User: The target is the U6 snRNA-associated Sm-like protein LSm1, from Mesangiospermae.

Target sequence: MPWSDADHTLFSSSLASYLDRKILILLRDGRKILGTFRSFDQYANIVLEGTSERVMVGNLYCDIPLGLYVIRRENVVLIGERESAEEELSPHMTCVSAAEIKRAQKAEKDAAELKGSMRKRMEFLDFD

Starting binder: SRERLLLILRLSPEQEERFREIVEKAAGGQVEAEVVSAEDVGVSLEEIREVLAEIFRISDRTADELIRIIREAQQ

In silico complex, binder last:
Amino acid sequence: MPWSDADHTLFSSSLASYLDRKILILLRDGRKILGTFRSFDQYANIVLEGTSERVMVGNLYCDIPLGLYVIRRENVVLIGERESAEEELSPHMTCVSAAEIKRAQKAEKDAAELKGSMRKRMEFLDFD
Amino acid sequence: SRERLLLILRLSPEQEERFREIVEKAAGGQVEAEVVSAEDVGVSLEEIREVLAEIFRISDRTADELIRIIREAQQ
Repeated sequence: MPWSDADHTLFSSSLASYLDRKILILLRDGRKILGTFRSFDQYANIVLEGTSERVMVGNLYCDIPLGLYVIRRENVVLIGERESAEEELSPHMTCVSAAEIKRAQKAEKDAAELKGSMRKRMEFLDFD
Repeated sequence: SRERLLLILRLSPEQEERFREIVEKAAGGQVEAEVVSAEDVGVSLEEIREVLAEIFRISDRTADELIRIIREAQQ
């Protein structure tokens, strides 16, 4: 990741203010990780404790426990602090089971892959 | 206590100021935003919008405005 020295310094100093806070991290792959921010190193690798992945598909969500979790700095897109984030989302969000959210994720992924394949002038045997 | 956002986005100084101003006004001072520049974000804009709107409860209209700034920066 091509961060300047000034950008590294600003990010590191901002990270320190989140220590021991409950935070949400949006990763580059789209995963949302919630947890308590415990430490970071000189490369801004982040250690979270008591973490969950918040999986959101449409109006559905589920928080899947991960425990102790380490995040590399190059994967971080957004860090947010919320005092009660685990308790309340927008009123129209629905909490579902892990099995249900995983089925919803797969359905969403399969739909996206089908659209991509159709664009490539795919033939029946041009797959996966 | 105030909610805080730290975003790793490649924005110009003018775009950073606009972004922070929009977030601060829309949230009535409840959300403080900080932007750290990086060359590439790599995540879809819809993922960022979802976090802003559904988790931080920034209105749909404001979230769309913020995403437009990010999209312009990717031009």

Reply: The structures here are computed, so every effect on binding is a prediction rather than a measurement.

User: The binder's Glu50, in helix 2, lies against the target's Met56 and forms a salt bridge with its Lys32. If I drop the glutamate 50 to serine mutant, do I miss a better binder?

Reply: No, drop it; predicted binding declines. No reliable bound arrangement emerges, so there are no new contacts to read. Serine may be too short to reach the target's Met56.

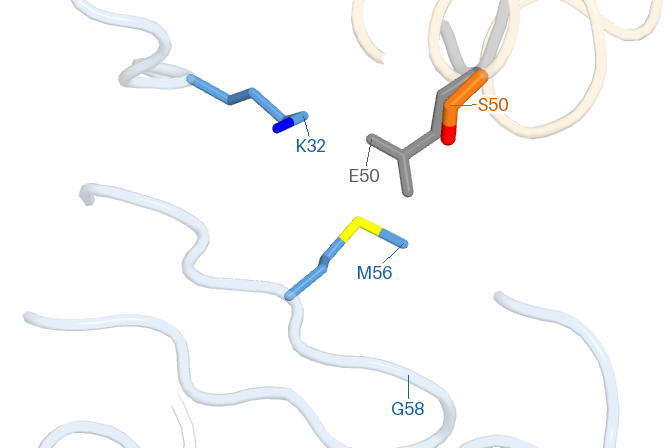
Glutamate 50 to serine, with the old side chain in gray, the new one in orange, and target residues Lys32, Met56 and Gly58 in blue. In every panel, a dashed line is a polar contact in that particular model; the text counts only contacts that most of the models share.

User: What is the expected outcome of combining serine 1 to glycine, glutamate 39 to serine and glutamate 50 to isoleucine? Ser1 hydrogen-bonds to the target's Glu83, and Glu39 has no steady partner.

Reply: Probably unchanged binding, so the starting design remains the baseline. Gly1 and Ser39 only graze the target. Ile50 keeps the contact with target Met56, while the salt bridges to target Lys32 and Arg28 disappear. This hints that packing matters more than charge at position 50, though the changes could offset one another.

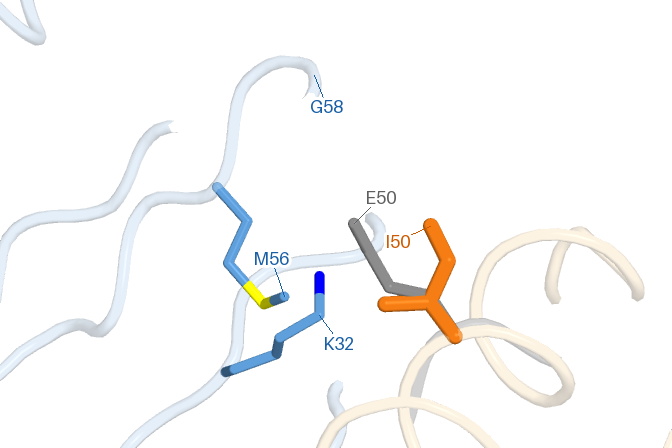
Glutamate 50 to isoleucine, beside target Lys32, Met56 and Gly58.

User: Ile8, in binder strand 1, touches the target's Trp3, Phe11 and Val76 and pairs with its Val77 backbone. Does isoleucine 8 to tryptophan make a weaker binder?

Reply: Yes, it is predicted to be weaker, and its placement becomes uncertain. The bulky indole probably cannot fit without disturbing the strand pairing.

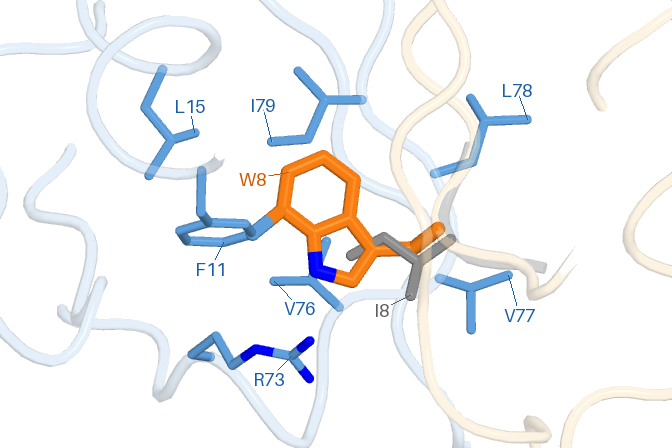
Isoleucine 8 to tryptophan, among target Phe11, Val76, Val77 and Ile79.

User: Verdict on aspartate 40 to glutamate, isoleucine 55 to glutamate and arginine 57 to glycine together? Asp40 forms a salt bridge with target Arg28. Ile55 touches target Leu24 and hydrogen-bonds through its backbone to target Arg82, which sits near the binder's like-charged Arg57.

Reply: Predicted to be detrimental, with no dependable model of the complex. Glycine might loosen the loop after helix 2, but no single change can be blamed.

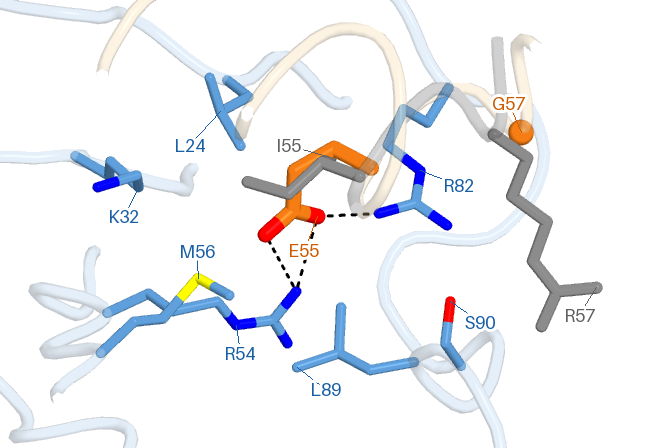
Isoleucine 55 to glutamate and arginine 57 to glycine, near target Leu24, Arg54, Arg82 and Ser90.

User: Phe56, in binder helix 2, rests on the target's Gly80 and Arg82. Does phenylalanine 56 to tyrosine strengthen the hold?

Reply: Yes, it strengthens predicted binding and becomes the baseline. Tyr56 keeps both contacts and adds hydrogen bonds to the backbone of target Gly80 and Glu81, while binder Ile55 now leans on target Arg82. The added hydroxyl plausibly anchors the ring, outweighing some packing lost at binder Glu3 and Ile8.

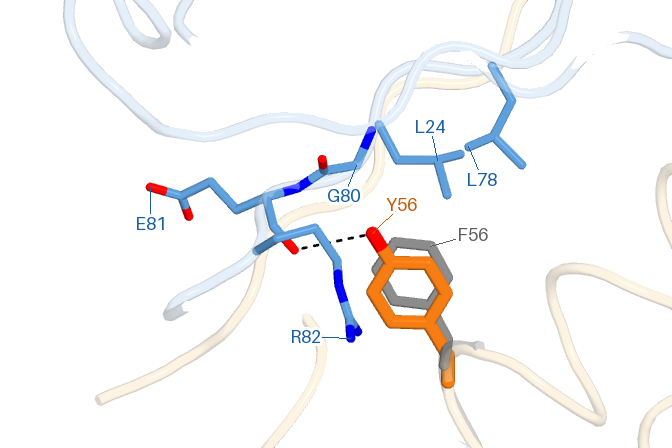
Phenylalanine 56 to tyrosine, with target Gly80, Glu81 and Arg82.

User: Assess whether glutamate 39 to proline is likely to gain or lose affinity. This loop residue currently just brushes the target's Met1.

Reply: Likely to gain affinity, and the change is carried forward. Pro39 settles against target Met1 and Trp3. Binder Val41 also meets target Val77, and binder Arg57 trades a hydrogen bond with target Leu89 for contact with neighboring Ser90. Proline often stacks well on aromatic rings, and it may also steady the loop.

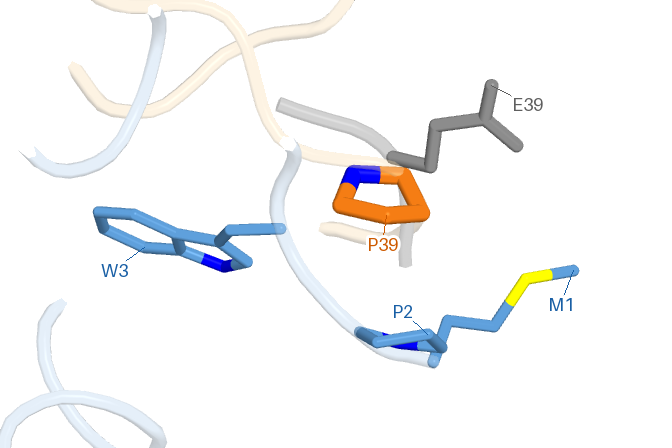
Glutamate 39 to proline, beside target Met1, Pro2 and Trp3.

User: Glu3, in binder strand 1, now makes only glancing contact with target Glu81 and Glu83. Would skipping glutamate 3 to leucine mean missing a better binder?

Reply: No, skip it; predicted binding falls sharply, and the binder has no convincing placement. Those faint contacts do not explain so large a loss. In the starting design, though, Glu3 forms a salt bridge with target Arg82, so its charge may matter.

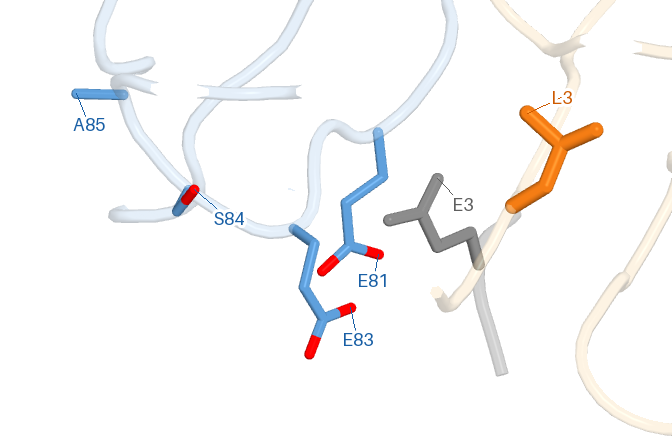
Glutamate 3 to leucine, near target Glu81 and Glu83.

User: What should I expect from proline 39 to tryptophan, given that the proline sits on the target's Met1 and Trp3?

Reply: Probably diminished binding. Trp39 touches target Trp3 but not Met1, and the binder's Val41 backbone loses a hydrogen bond to target Arg28. A larger ring apparently cannot replace the loop shape that proline provides.

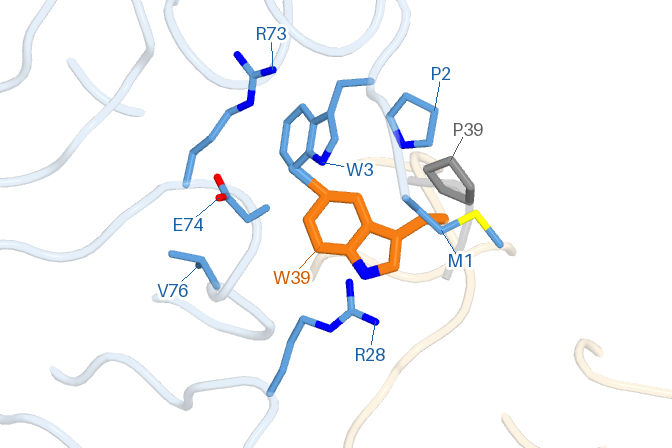
Proline 39 to tryptophan, with target Met1, Trp3 and Arg28.

User: Next door, the binder's Ala38 also touches target Trp3. I wonder whether alanine 38 to leucine weakens binding.

Reply: Yes, a weaker binder is predicted. Leu38 reaches target Asp7 and Phe11 as well as Trp3, but binder Leu6, Ile8 and Val43 lose their respective contacts with target Phe11, Trp3 and Arg28. The extra bulk seems to displace existing packing.

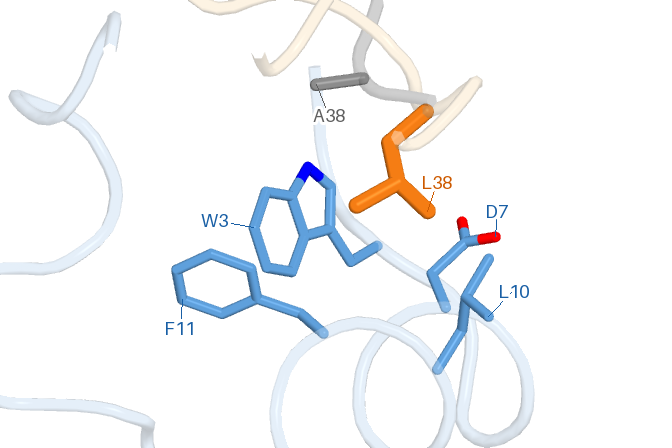
Alanine 38 to leucine, among target Trp3, Asp7, Leu10 and Phe11.

User: Verdict on arginine 57 to asparagine? The arginine lies against the target's Ser90.

Reply: Neutral in the prediction, so the baseline stays. Asn57 hydrogen-bonds to that same serine, probably exchanging one modest interaction for another.

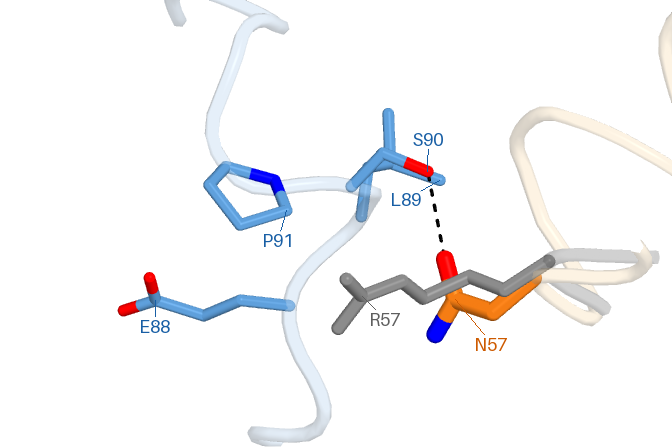
Arginine 57 to asparagine, beside target Leu89 and Ser90.

User: Do glutamate 3 to valine, arginine 10 to tyrosine and valine 36 to isoleucine together tighten the grip? Glu3 only skims the target, Arg10 has no stable contact, and Val36, in strand 2, touches target Leu10 and Phe11.

Reply: No, predicted binding gets much weaker, with no trustworthy bound structure. Losing Glu3 is a reasonable suspect given the leucine mutant there, but the other two changes may contribute.

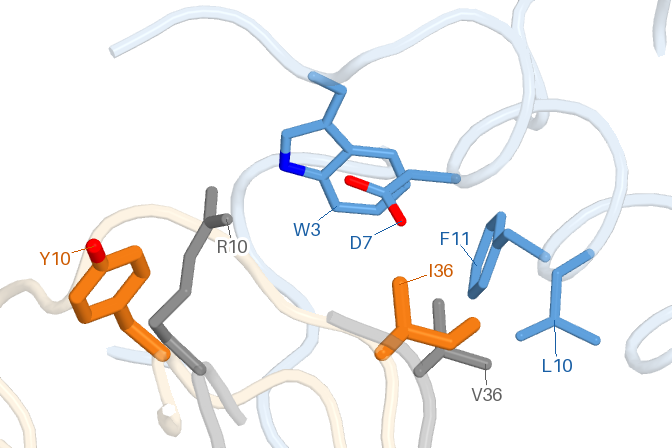
Valine 36 to isoleucine and arginine 10 to tyrosine, with target Trp3, Asp7, Leu10 and Phe11.

User: Ser44, in the binder loop before helix 2, makes no lasting contact with the target. Is serine 44 to proline likely to gain or lose affinity?

Reply: Likely to gain, and this mutant becomes the baseline. Pro44 nestles against target Leu26, Arg28, Gly30 and Val77, while binder Ile48 and Val51 pick up target Leu26 and Leu24, respectively. Covering this largely nonpolar patch appears to outweigh the contacts lost by binder Val41 and Val43 and the broken salt bridge from binder Glu47 to target Lys32.

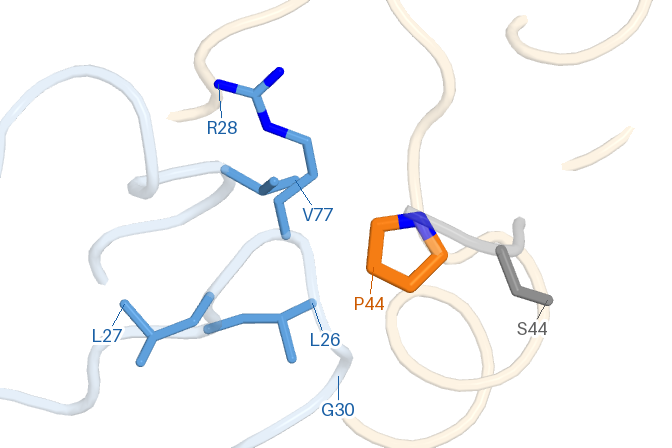
Serine 44 to proline, with target Leu26, Arg28, Gly30 and Val77.

User: Binder Glu50 still pairs with target Lys32 and touches target Met56. I'm tempted to drop glutamate 50 to arginine. Would I miss an improvement?

Reply: No, it is predicted to bind about the same, so glutamate stays. Arg50 puts a like charge near target Lys32, but keeps the Met56 contact and hydrogen-bonds to the target's Gly58 backbone. Binder Glu47 regains its bridge to that lysine. Alongside serine and isoleucine, this suggests that position 50 mainly needs enough side chain to reach the methionine.

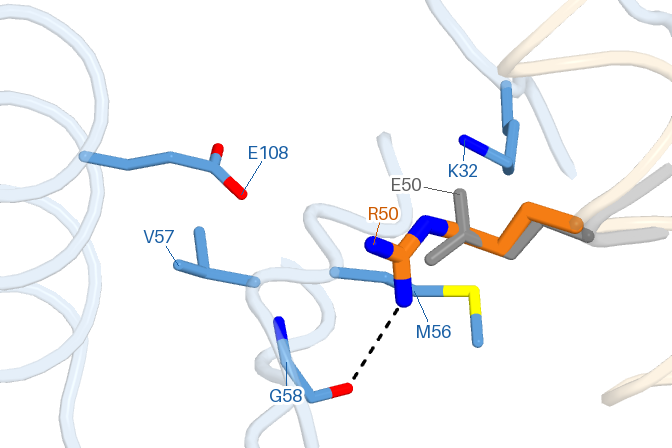
Glutamate 50 to arginine, near target Lys32, Met56 and Gly58.

User: What is the expected outcome of glutamate 47 to alanine? This helix 2 residue rests against target Leu26 and Gly30.

Reply: Probably unchanged binding, and the change is not kept. Ala47 makes both contacts, with some rearrangement nearby, so the carboxylate seems dispensable.

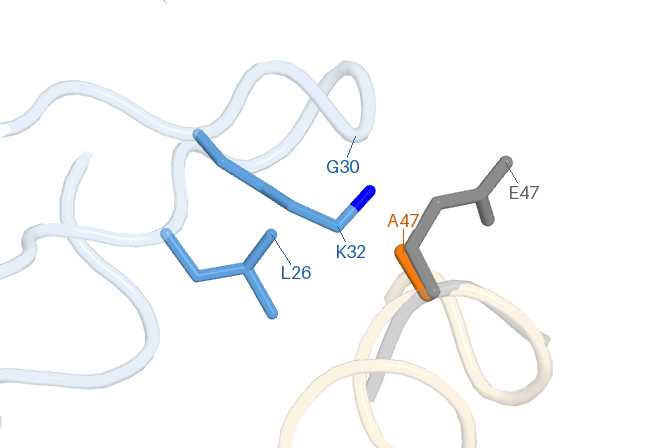
Glutamate 47 to alanine, beside target Leu26, Gly30 and Lys32.

User: Does glutamine 30 to lysine weaken the binder? The glutamine sits in a loop without a consistent target partner.

Reply: Not weaker, just equivalent in the prediction, and the baseline stands. Lysine finds no partner either, which probably explains the indifference.

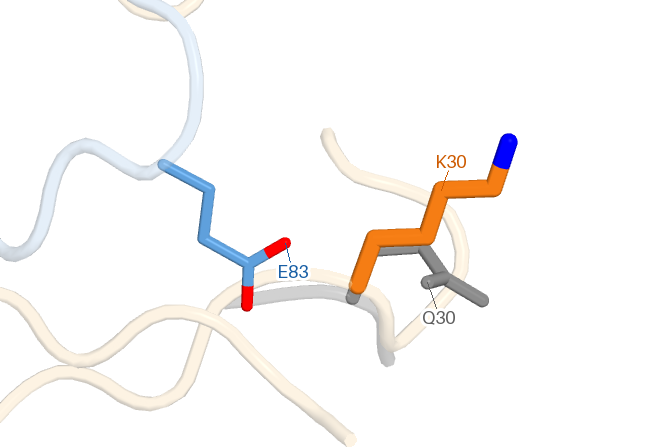
Glutamine 30 to lysine, with target Glu83.

User: Verdict on alanine 38 to methionine, where the alanine touches target Trp3?

Reply: Detrimental to predicted binding. Met38 still touches only that tryptophan, and binder Arg4 gains a backbone hydrogen bond to target Glu81, so the contacts do not explain the decline. Since leucine also fares worse, the position likely prefers something small.

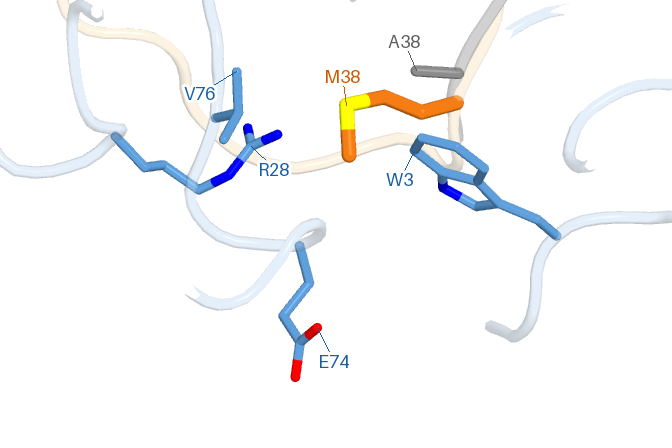
Alanine 38 to methionine, near target Trp3, Arg28 and Val76.

User: Consider isoleucine 55 to glutamate, tyrosine 56 to phenylalanine and arginine 57 to methionine. In the baseline, Ile55 touches target Leu24 and Leu89, while Tyr56 and Arg57 hydrogen-bond to the backbones of target Glu81 and Leu89, respectively. Does the combination strengthen binding?

Reply: Yes, it strengthens predicted binding and is kept. Glu55 retains both leucine contacts and adds salt bridges to target Arg54 and Arg82. Phe56 lies on target Gly80 and Arg82, Met57 meets target Ser90, and binder Glu3 engages target Arg82 and Glu83. Charge pairing is an appealing explanation, but Glu55 also appears in an earlier, poorer mutant, so the credit belongs to the combination.

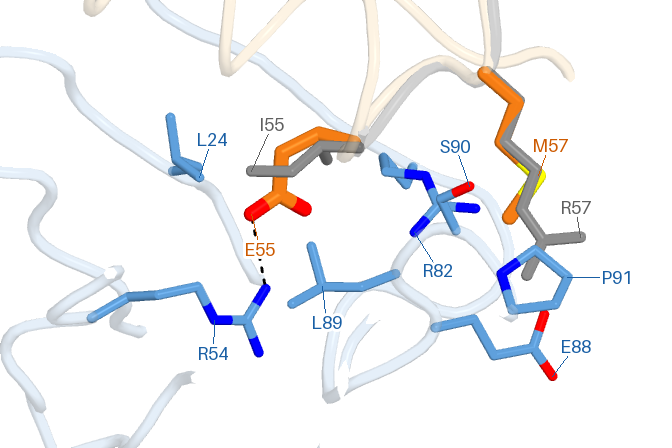
Isoleucine 55 to glutamate and arginine 57 to methionine, among target Leu24, Arg54, Arg82, Leu89 and Ser90.

User: Which design comes out best overall?

Reply: That last mutant, which is predicted to bind far better than the start and has a confidently modeled interface. It carries glutamate 39 to proline, serine 44 to proline, isoleucine 55 to glutamate and arginine 57 to methionine, with position 56 back to phenylalanine.

Final binder: SRERLLLILRLSPEQEERFREIVEKAAGGQVEAEVVSAPDVGVPLEEIREVLAEEFMISDRTADELIRIIREAQQ

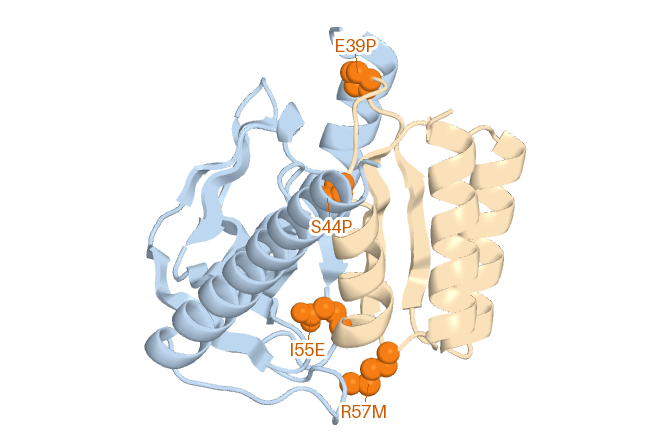
The final complex, with the target in pale blue, the binder in pale orange and the side chains that differ from the start as orange spheres.

User: What does this target want from a binder?

Reply: The predictions favor a binder strand whose Arg4, Leu6 and Ile8 pair with the backbone of target Glu81, Ile79 and Val77. Beside it, nonpolar Ile48 and Val51 on the binder's helix cover target Leu26 and Leu24. Prolines suit the binder's loop, at 39 against target Trp3 and at 44 against the patch around target Leu26 and Val77.

They also favor an aromatic ring at binder position 56, best as phenylalanine between Glu55 and Met57, with the glutamate facing target Arg54 and Arg82. Position 50 seems to need reach more than a particular charge, while 30 and 47 tolerate the changes tried. They argue against replacing binder Glu3 with a nonpolar residue, enlarging Ala38, shrinking position 50 to serine, or putting tryptophan at 8 or 39.